# Nanobody variants against nitrogen regulatory protein P-II

Target, nitrogen regulatory protein P-II from Pseudomonadota: MTNSLLIAIVTDEVSDAALAIAEREGIRGATILPASGISQSPLRTFFGLTFQSAMTLLFWIADSDTANRTAQRLNEELDLDSPQQGLALTLTIDQLFGLDLGKAAN

Starting nanobody, numbered sequentially rather than by an antibody scheme: QVQLQESGGGLVQPGGSLRLSCAASGFTFRTYIMSWVRQAPGEGREWVSDIIVISGSTFYADSVKGRFTIARDNVKNTLYLLMDSLKSDDTAVYYCARKKVDRGSYGIGYGHWGQGTQVTVSS

In silico complex, binder last:
């Protein structure tokens, strides 16, 4: 079973919705980091992010199928394709130490 | 100040219909998951329905599926619950609530509640 890191970057206002969406998909627990962004241009070419308000970084670890499904749900349910809403991405984890996903999932 | 105010409750016969409304103010309504939760006399609170306000996606408890419809109006910042085919078991106080993650306990719950509106289904 392959594991992935799911990262979402969203405004503070939608962060509770993002956490609830992930929980519905079966991912328990998240690492939550306050963030801010800056842009040197008013154009909307900044990887779907704009500097306007405080942002929240959300990190989840899950099996890759669950992480990818959750990323798709975040994109669809939070309309992340729209500029200035945020983004979500997954990264495959080569090795995971310290965290037992079978035990931590409960 | 976050405010949620329910209305539209009342007395109705079995098989009847009601529409509940929840006026929301003091927060950006569009960015939240909004819920209806009910509490029958002498019982705990029971989740009824969610809506993801951005997308309009809806979710229902099995006990109300096919009979209740949750909706929202993003212009008026108002949440609705359309209740059809009402049964005596639907008698409860109905609350509008805003979903909230409790970051201390890692639980999904509710951060703010309305005052509730009474729905009574009686023959």
């Amino acid at each position: 079973m392959t594991n992935s890191l799911l990262i979402a970057i969203v405004t503070d206002e939608v962060s509770d919705a993002a956490l609830a969406i992930a929980e519905r998909e079966g991912i328990r627990g998240a690492t939550i980091l306050p963030a801010s962004g800056i842009s040197q241009s008013p154009l909307r070419t900044f990887f779907g992010l704009t500097f306007q308000s405080a942002m929240t970084l959300l990190f989840w670890i899950a099996d890759s199928d669950t992480a990818n499904r959750t990323a798709q749900r975040l994109n669809e349910e939070l309309d992340l394709d729209s500029p200035q809403q945020g983004l979500a991405l997954t990264l495959t984890i080569d090795q995971l130490f310290g965290l037992d996903l079978g035990k931590a999932a409960n | 100040q976050v405010q949620l105010q329910e209305s539209g409750g009342g007395l109705v016969q079995p098989g009847g219909s009601l529409r509940l409304s929840c006026a929301a103010s003091g927060f950006t309504f569009r960015t939240y998951i909004m819920s209806w939760v009910r509490q029958a006399p002498g019982e705990g609170r029971e989740w009824v329905s969610d809506i993801i306000v951005i997308s309009g996606s809806t979710f229902y408890a099995d006990s109300v599926k096919g009979r209740f419809t949750i909706a929202r109006d993003n212009v008026k910042n108002t949440l609705y619950l359309l209740m059809d085919s009402l049964k005596s078991d639907d008698t409860a106080v109905y609350y509008c609530a805003r979903k909230k993650v409790d970051r201390g306990s890692y639980g999904i719950g509710y951060g703010h509640w309305g005052q509730g509106t009474q729905v009574t289904v009686s023959s």

All structures and binding changes here are computed predictions, and none has been checked by experiment.

## Step 1

Binder Thr28 grazes target Glu13, while binder Arg103 hydrogen-bonds to target Ser15, forms a salt bridge with Asp16 and rests against Ile32. Is tighter or looser binding expected after changing threonine 28 to valine and arginine 103 to lysine?

Prediction: Much looser, with no reliable bound structure. Lysine keeps the charge but may not reproduce arginine's reach and hydrogen bonding, though either replacement could be responsible. The starting design remains the incumbent, the best so far, on which the next step builds.

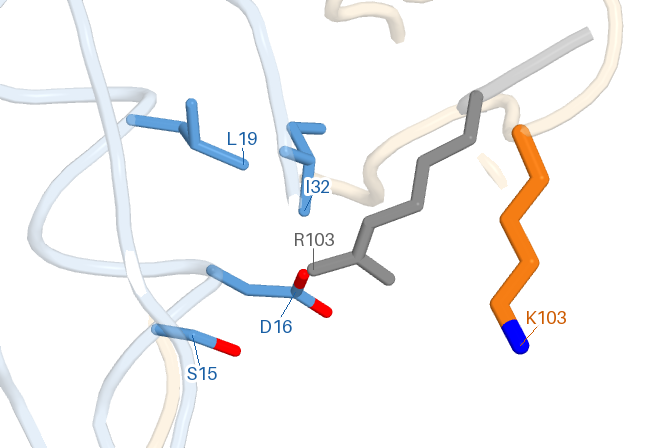
Arginine 103 to lysine, with the old side chain gray, the new one orange, and target Ser15, Asp16, Leu19 and Ile32 blue. Only one of the repeated predictions is pictured each time, with dashes for its possible hydrogen bonds; a bond that most other predictions lack is treated as absent in the text.

## Step 2

Binder Asp50 brushes target Arg24, and binder Ile108 lies against target Ala20 and Glu23. Would you expect changing aspartate 50 to leucine and isoleucine 108 to leucine to loosen the binder's hold?

Prediction: Yes, sharply, so neither is kept. No dependable complex emerges. Losing a negative charge near target Arg24 could hurt, as could altered branching against the helix.

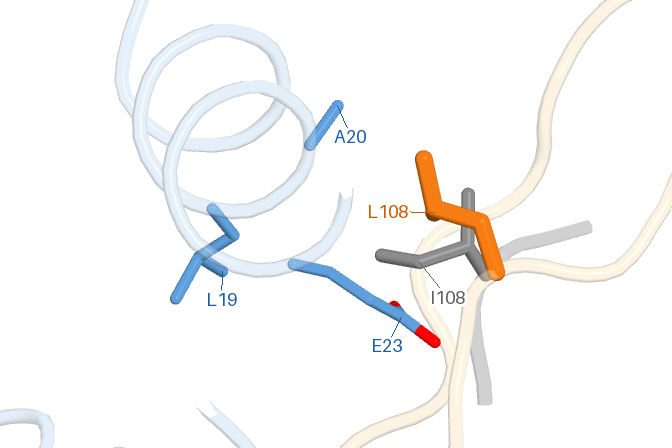
Isoleucine 108 to leucine, beside target Leu19, Ala20 and Glu23.

## Step 3

Binder Thr31, in CDR1, contacts target Glu13 and Val14, while Ile52, in CDR2, contacts target Ile21 and Glu77. Assess whether changing threonine 31 to lysine and isoleucine 52 to valine damages modelled binding.

Prediction: It doesn't; binding is about the same, and the incumbent stays. The new residues keep only target Glu13 and Glu77, respectively. Binder Ser55 and Ser57 lose their hydrogen bonds to the Glu77 side chain, but Ser55 bonds to its backbone and binder Phe59 settles against it, perhaps compensating.

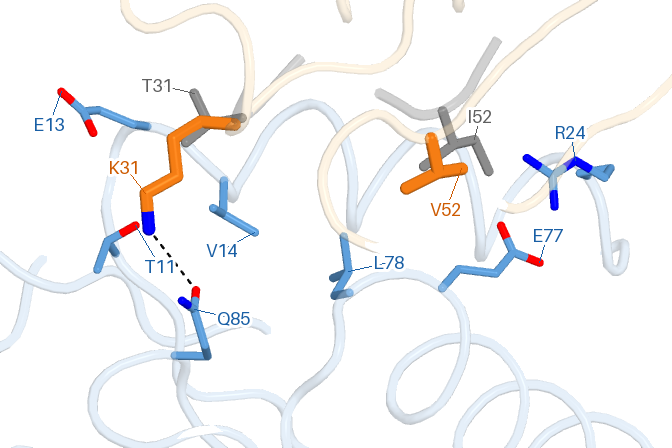
Threonine 31 to lysine and isoleucine 52 to valine, near target Glu13, Val14 and Glu77.

## Step 4

Binder Phe59 leans on target Arg24, and binder Ile108 on target Ala20 and Glu23. Is tighter or looser binding expected after changing phenylalanine 59 to aspartate and isoleucine 108 to phenylalanine?

Prediction: Neither, really, and the incumbent stands. Asp59 hardly reaches target Arg24, while Phe108 adds target Leu19. Other packing shifts toward target Asp16, Ala17 and Ala20 and away from Val14, Glu77 and Leu78, so gains and losses may cancel.

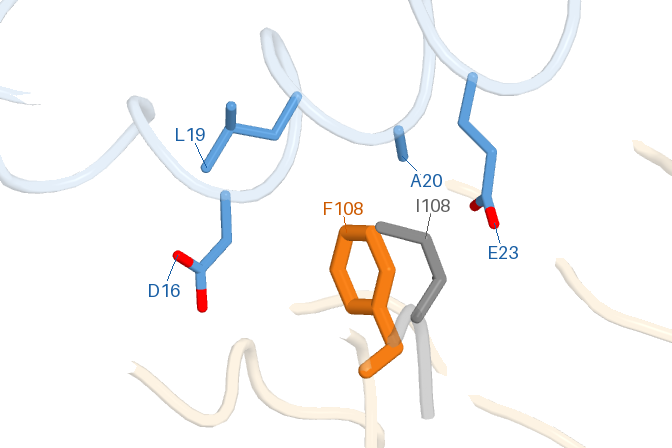
Isoleucine 108 to phenylalanine, beside target Asp16, Leu19, Ala20 and Glu23.

## Step 5

In the binder's CDR3, Lys100 skims target Asp16, and Arg103 engages target Ser15, Asp16 and Ile32. Would you expect changing lysine 100 to arginine and arginine 103 to lysine to loosen the hold?

Prediction: Yes, greatly, and the pair is dropped. The binder has no convincing placement despite its unchanged net charge, suggesting that side-chain geometry matters here.

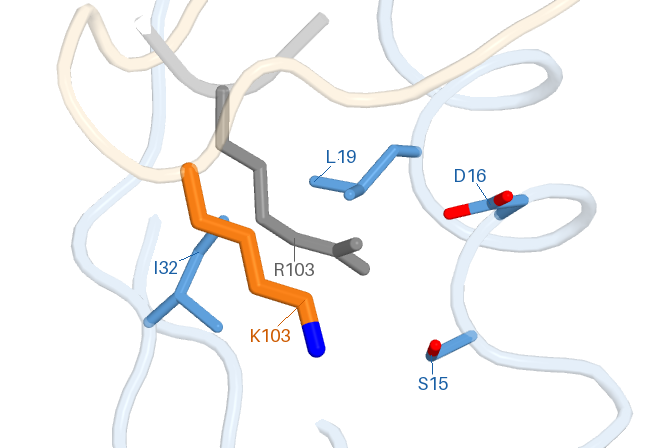
Arginine 103 to lysine, beside target Ser15, Asp16 and Ile32.

## Step 6

Binder Ser55 and Ser57, in CDR2, both hydrogen-bond to target Glu77. Assess whether changing serine 55 to glycine and serine 57 to isoleucine damages modelled binding.

Prediction: It does; binding suffers badly, and the incumbent stays. No trustworthy complex results, plausibly because both hydroxyls facing the glutamate disappear at once.

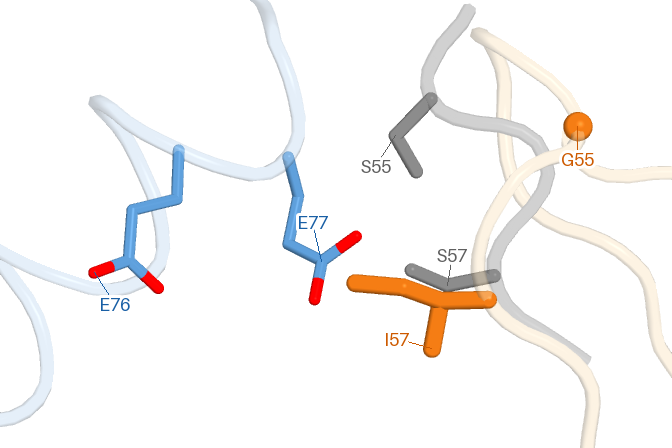
Serine 55 to glycine and serine 57 to isoleucine, overlaid on the incumbent's pose near target Glu76 and Glu77.

## Step 7

Binder Ile33 sits against target Ala17, and binder Arg103 meets target Ser15, Asp16 and Ile32. Is tighter or looser binding expected after changing isoleucine 33 to leucine and arginine 103 to lysine?

Prediction: Far looser, with no reliable structure, so neither is kept. Lys103 has now fared badly with three different partners, which implicates it without isolating it.

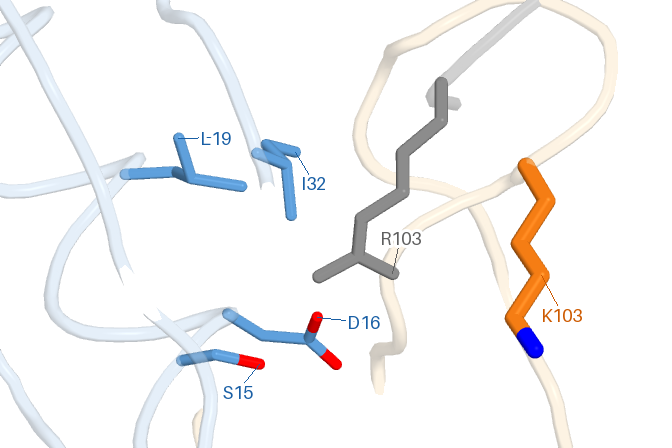
Arginine 103 to lysine, near target Ser15, Asp16 and Ile32.

## Step 8

Binder Tyr32 lightly touches target Glu13, while binder Ser55 nestles against target Glu77 and hydrogen-bonds to it. Would you expect changing tyrosine 32 to histidine and serine 55 to tyrosine to loosen the hold?

Prediction: Yes, severely, and the incumbent remains. The new contacts cannot be read with confidence. A bulky ring may not fit where serine sits, though His32 could also contribute.

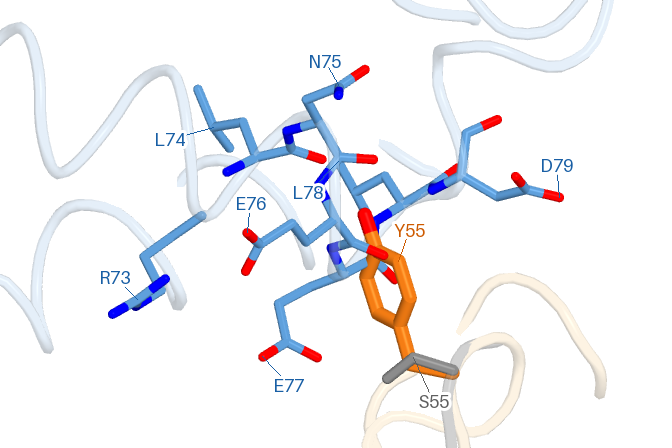
Serine 55 to tyrosine, overlaid on the incumbent's pose near target Glu76, Glu77 and Leu78.

## Step 9

Binder Ser55 bonds to target Glu77, and binder Lys99 just reaches target Asp16. Assess whether changing serine 55 to glutamine and lysine 99 to arginine damages modelled binding.

Prediction: It does; binding falls steeply, and both are discarded. Again there is no dependable complex. Position 55 may need a residue both small and polar, although none of its replacements comes alone.

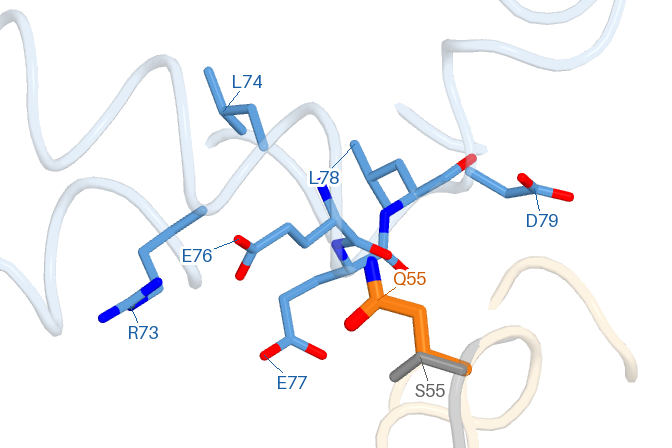
Serine 55 to glutamine, overlaid on the incumbent's pose near target Glu76, Glu77 and Leu78.

## Step 10

Binder Tyr32 and Lys100 make only glancing contact with target Glu13 and Asp16, respectively. Is tighter or looser binding expected after changing tyrosine 32 to arginine and lysine 100 to glutamate?

Prediction: Tighter, and this variant becomes the incumbent. Arg32 forms a salt bridge with target Asp16, which Glu100 only grazes, and binder Thr28 gains a hydrogen bond to target Glu13. The new charge pair is a likely reason, but the two replacements cannot be separated.

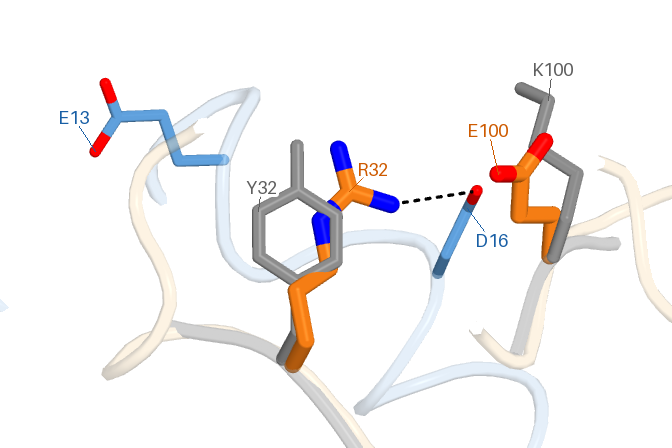
Tyrosine 32 to arginine and lysine 100 to glutamate, beside target Glu13 and Asp16.

## Step 11

Binder Tyr106, in CDR3, has no lasting contact with the target. Would you expect changing tyrosine 106 to glycine to loosen the hold?

Prediction: No, it tightens it, and Gly106 joins the incumbent. Glycine makes no lasting contact either, but binder Arg103 recovers the hydrogen bond to target Ser15 seen in the starting design. The effect is probably indirect, with glycine letting the loop settle more favorably.

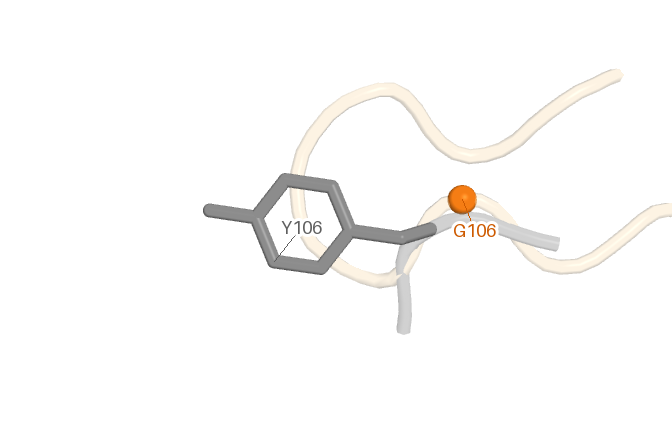
Tyrosine 106 to glycine, with no target residue close enough to draw.

## Step 12

Binder Ile54 touches target Leu78, while binder Val101 lies against target Asp16 and Leu19 and hydrogen-bonds to Asp16 through its own backbone. Assess whether changing isoleucine 54 to threonine and valine 101 to phenylalanine damages modelled binding.

Prediction: It does; binding suffers heavily, and neither is kept. No credible placement emerges. Threonine may weaken a hydrophobic contact, phenylalanine may crowd the target helix, or both.

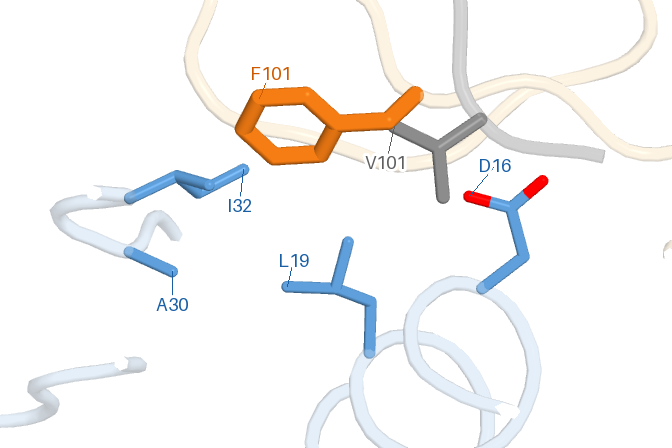
Valine 101 to phenylalanine, beside target Asp16, Leu19, Ala30 and Ile32.

## Step 13

Binder Thr31 contacts target Glu13 and Val14, and now hydrogen-bonds to the Glu13 backbone. Binder Ile108 covers target Ala20 and Glu23. Is tighter or looser binding expected after changing threonine 31 to lysine and isoleucine 108 to serine?

Prediction: Much looser, so the incumbent stands. With no reliable structure, one can only infer that disturbing packing in two loops together costs too much.

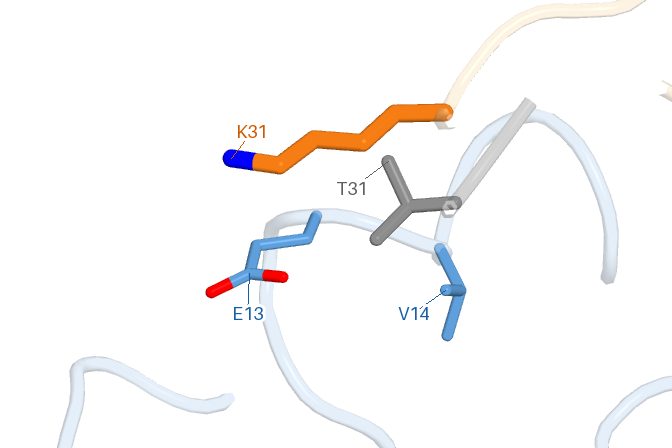
Threonine 31 to lysine, beside target Glu13 and Val14.

## Step 14

Binder Ile108 still rests on target Ala20 and Glu23. Would you expect changing isoleucine 108 to serine, on its own, to loosen the hold?

Prediction: Yes, it loosens, and serine is not kept. Ser108 hydrogen-bonds to target Glu23 through both backbone and side chain, but this apparently cannot offset the lost nonpolar packing. Binder Val101 also loses its bond to target Asp16, and binder Ser55 and Ser57 theirs to the target Glu77 side chain. The decline is milder than in step 13, suggesting that Lys31 adds harm there.

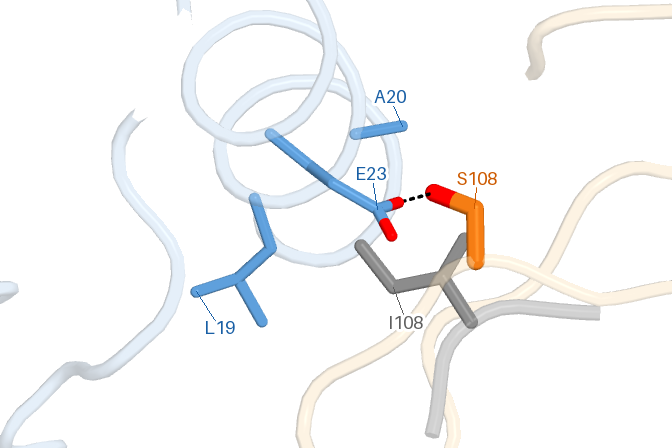
Isoleucine 108 to serine, beside target Leu19, Ala20 and Glu23.

## Step 15

Binder Thr31 touches target Glu13 and Val14 and bonds to the Glu13 backbone, while binder Ile52 touches target Ile21 and Glu77. Assess whether changing threonine 31 to phenylalanine and isoleucine 52 to valine damages modelled binding.

Prediction: It doesn't; binding improves, and both enter the incumbent. Phe31 keeps both neighbors without the hydrogen bond, Val52 keeps only target Glu77, and binder Asp50 loses a salt bridge to target Arg24. Binder Ser55, Ser57 and Phe59 rearrange their contacts as in step 3. Since Val52 brings no net gain alongside lysine there, the ring's broader surface may be what helps, though the backgrounds differ.

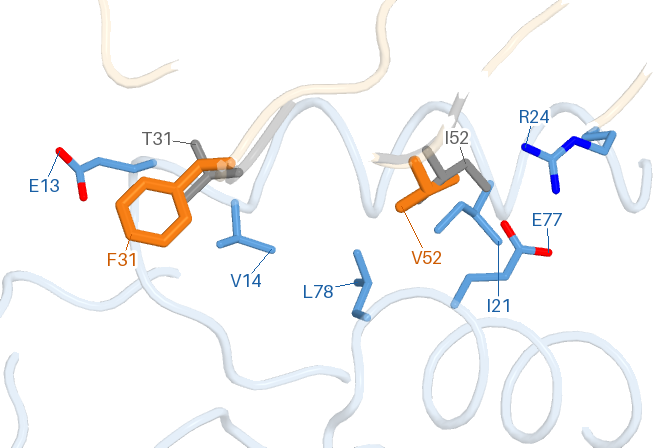
Threonine 31 to phenylalanine and isoleucine 52 to valine, near target Glu13, Val14, Ile21 and Glu77.

## Step 16

Binder Val101 contacts target Asp16 and Leu19, with its backbone bonded to Asp16. Is tighter or looser binding expected after changing valine 101 to leucine?

Prediction: Neither, really, so valine stays. Leu101 keeps the backbone bond and the Leu19 contact, and the backbone of binder Ile108 gains a bond to target Glu23. Binder Lys99 leaves target Ala20, and binder Arg103 loses its polar links to target Ser15 and Asp16. The contacts do not explain why these losses cost so little.

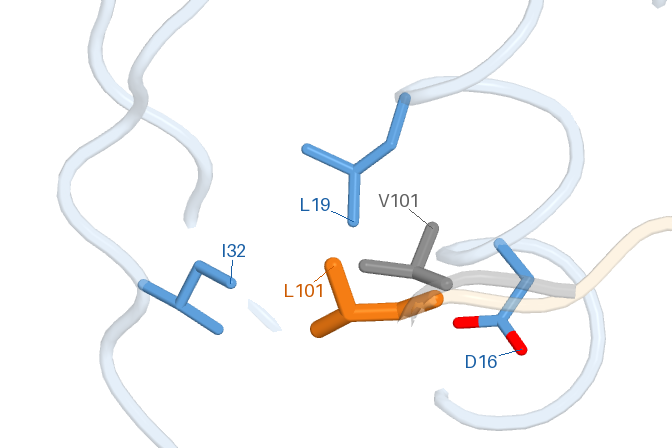
Valine 101 to leucine, beside target Asp16, Leu19 and Ile32.

## What the target asks of a binder

The best design comes from step 15 and carries Phe31, Arg32, Val52, Glu100 and Gly106. It is predicted to bind far better than the start, with moderate confidence in its modelled interface.

Its sequence: QVQLQESGGGLVQPGGSLRLSCAASGFTFRFRIMSWVRQAPGEGREWVSDIVVISGSTFYADSVKGRFTIARDNVKNTLYLLMDSLKSDDTAVYYCARKEVDRGSGGIGYGHWGQGTQVTVSS

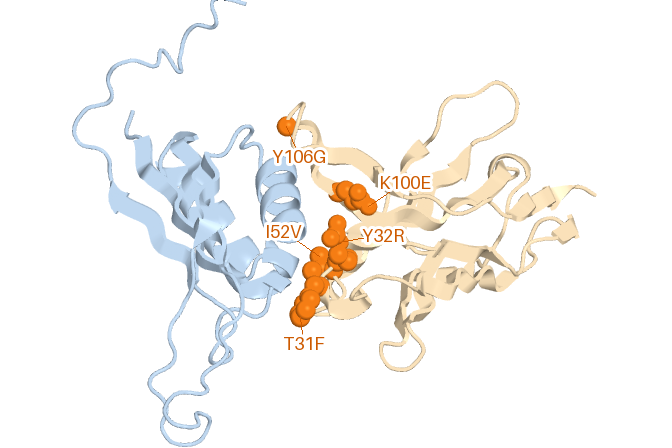
The final complex, with the target pale blue, the binder pale orange and side chains that differ from the start as orange spheres.

The predictions favor a binder that pairs with the target's acidic residues while covering the nonpolar parts of its helices. Around target Asp16, they favor arginines at binder positions 32 and 103, although step 16 suggests that the polar contacts of Arg103 are not indispensable. At target Glu77, they favor a small hydrogen-bond donor, binder Ser55, flanked by Val52 and Phe59.

Hydrophobic side chains carry most of the remaining modelled interface: Phe31 on target Glu13 and Val14, Ile33 on target Ala17, Ile54 on target Leu78, valine or leucine at 101 on target Leu19, and Ile108 on target Leu19, Ala20 and Glu23. Away from the contact surface, glycine is favored over tyrosine at binder position 106.

The clearest thing to avoid is serine at binder position 108. On the weaker evidence of paired replacements, the predictions also disfavor lysine at 103, phenylalanine at 101 together with threonine at 54, leucines at both 50 and 108, and glycine or a larger residue at 55.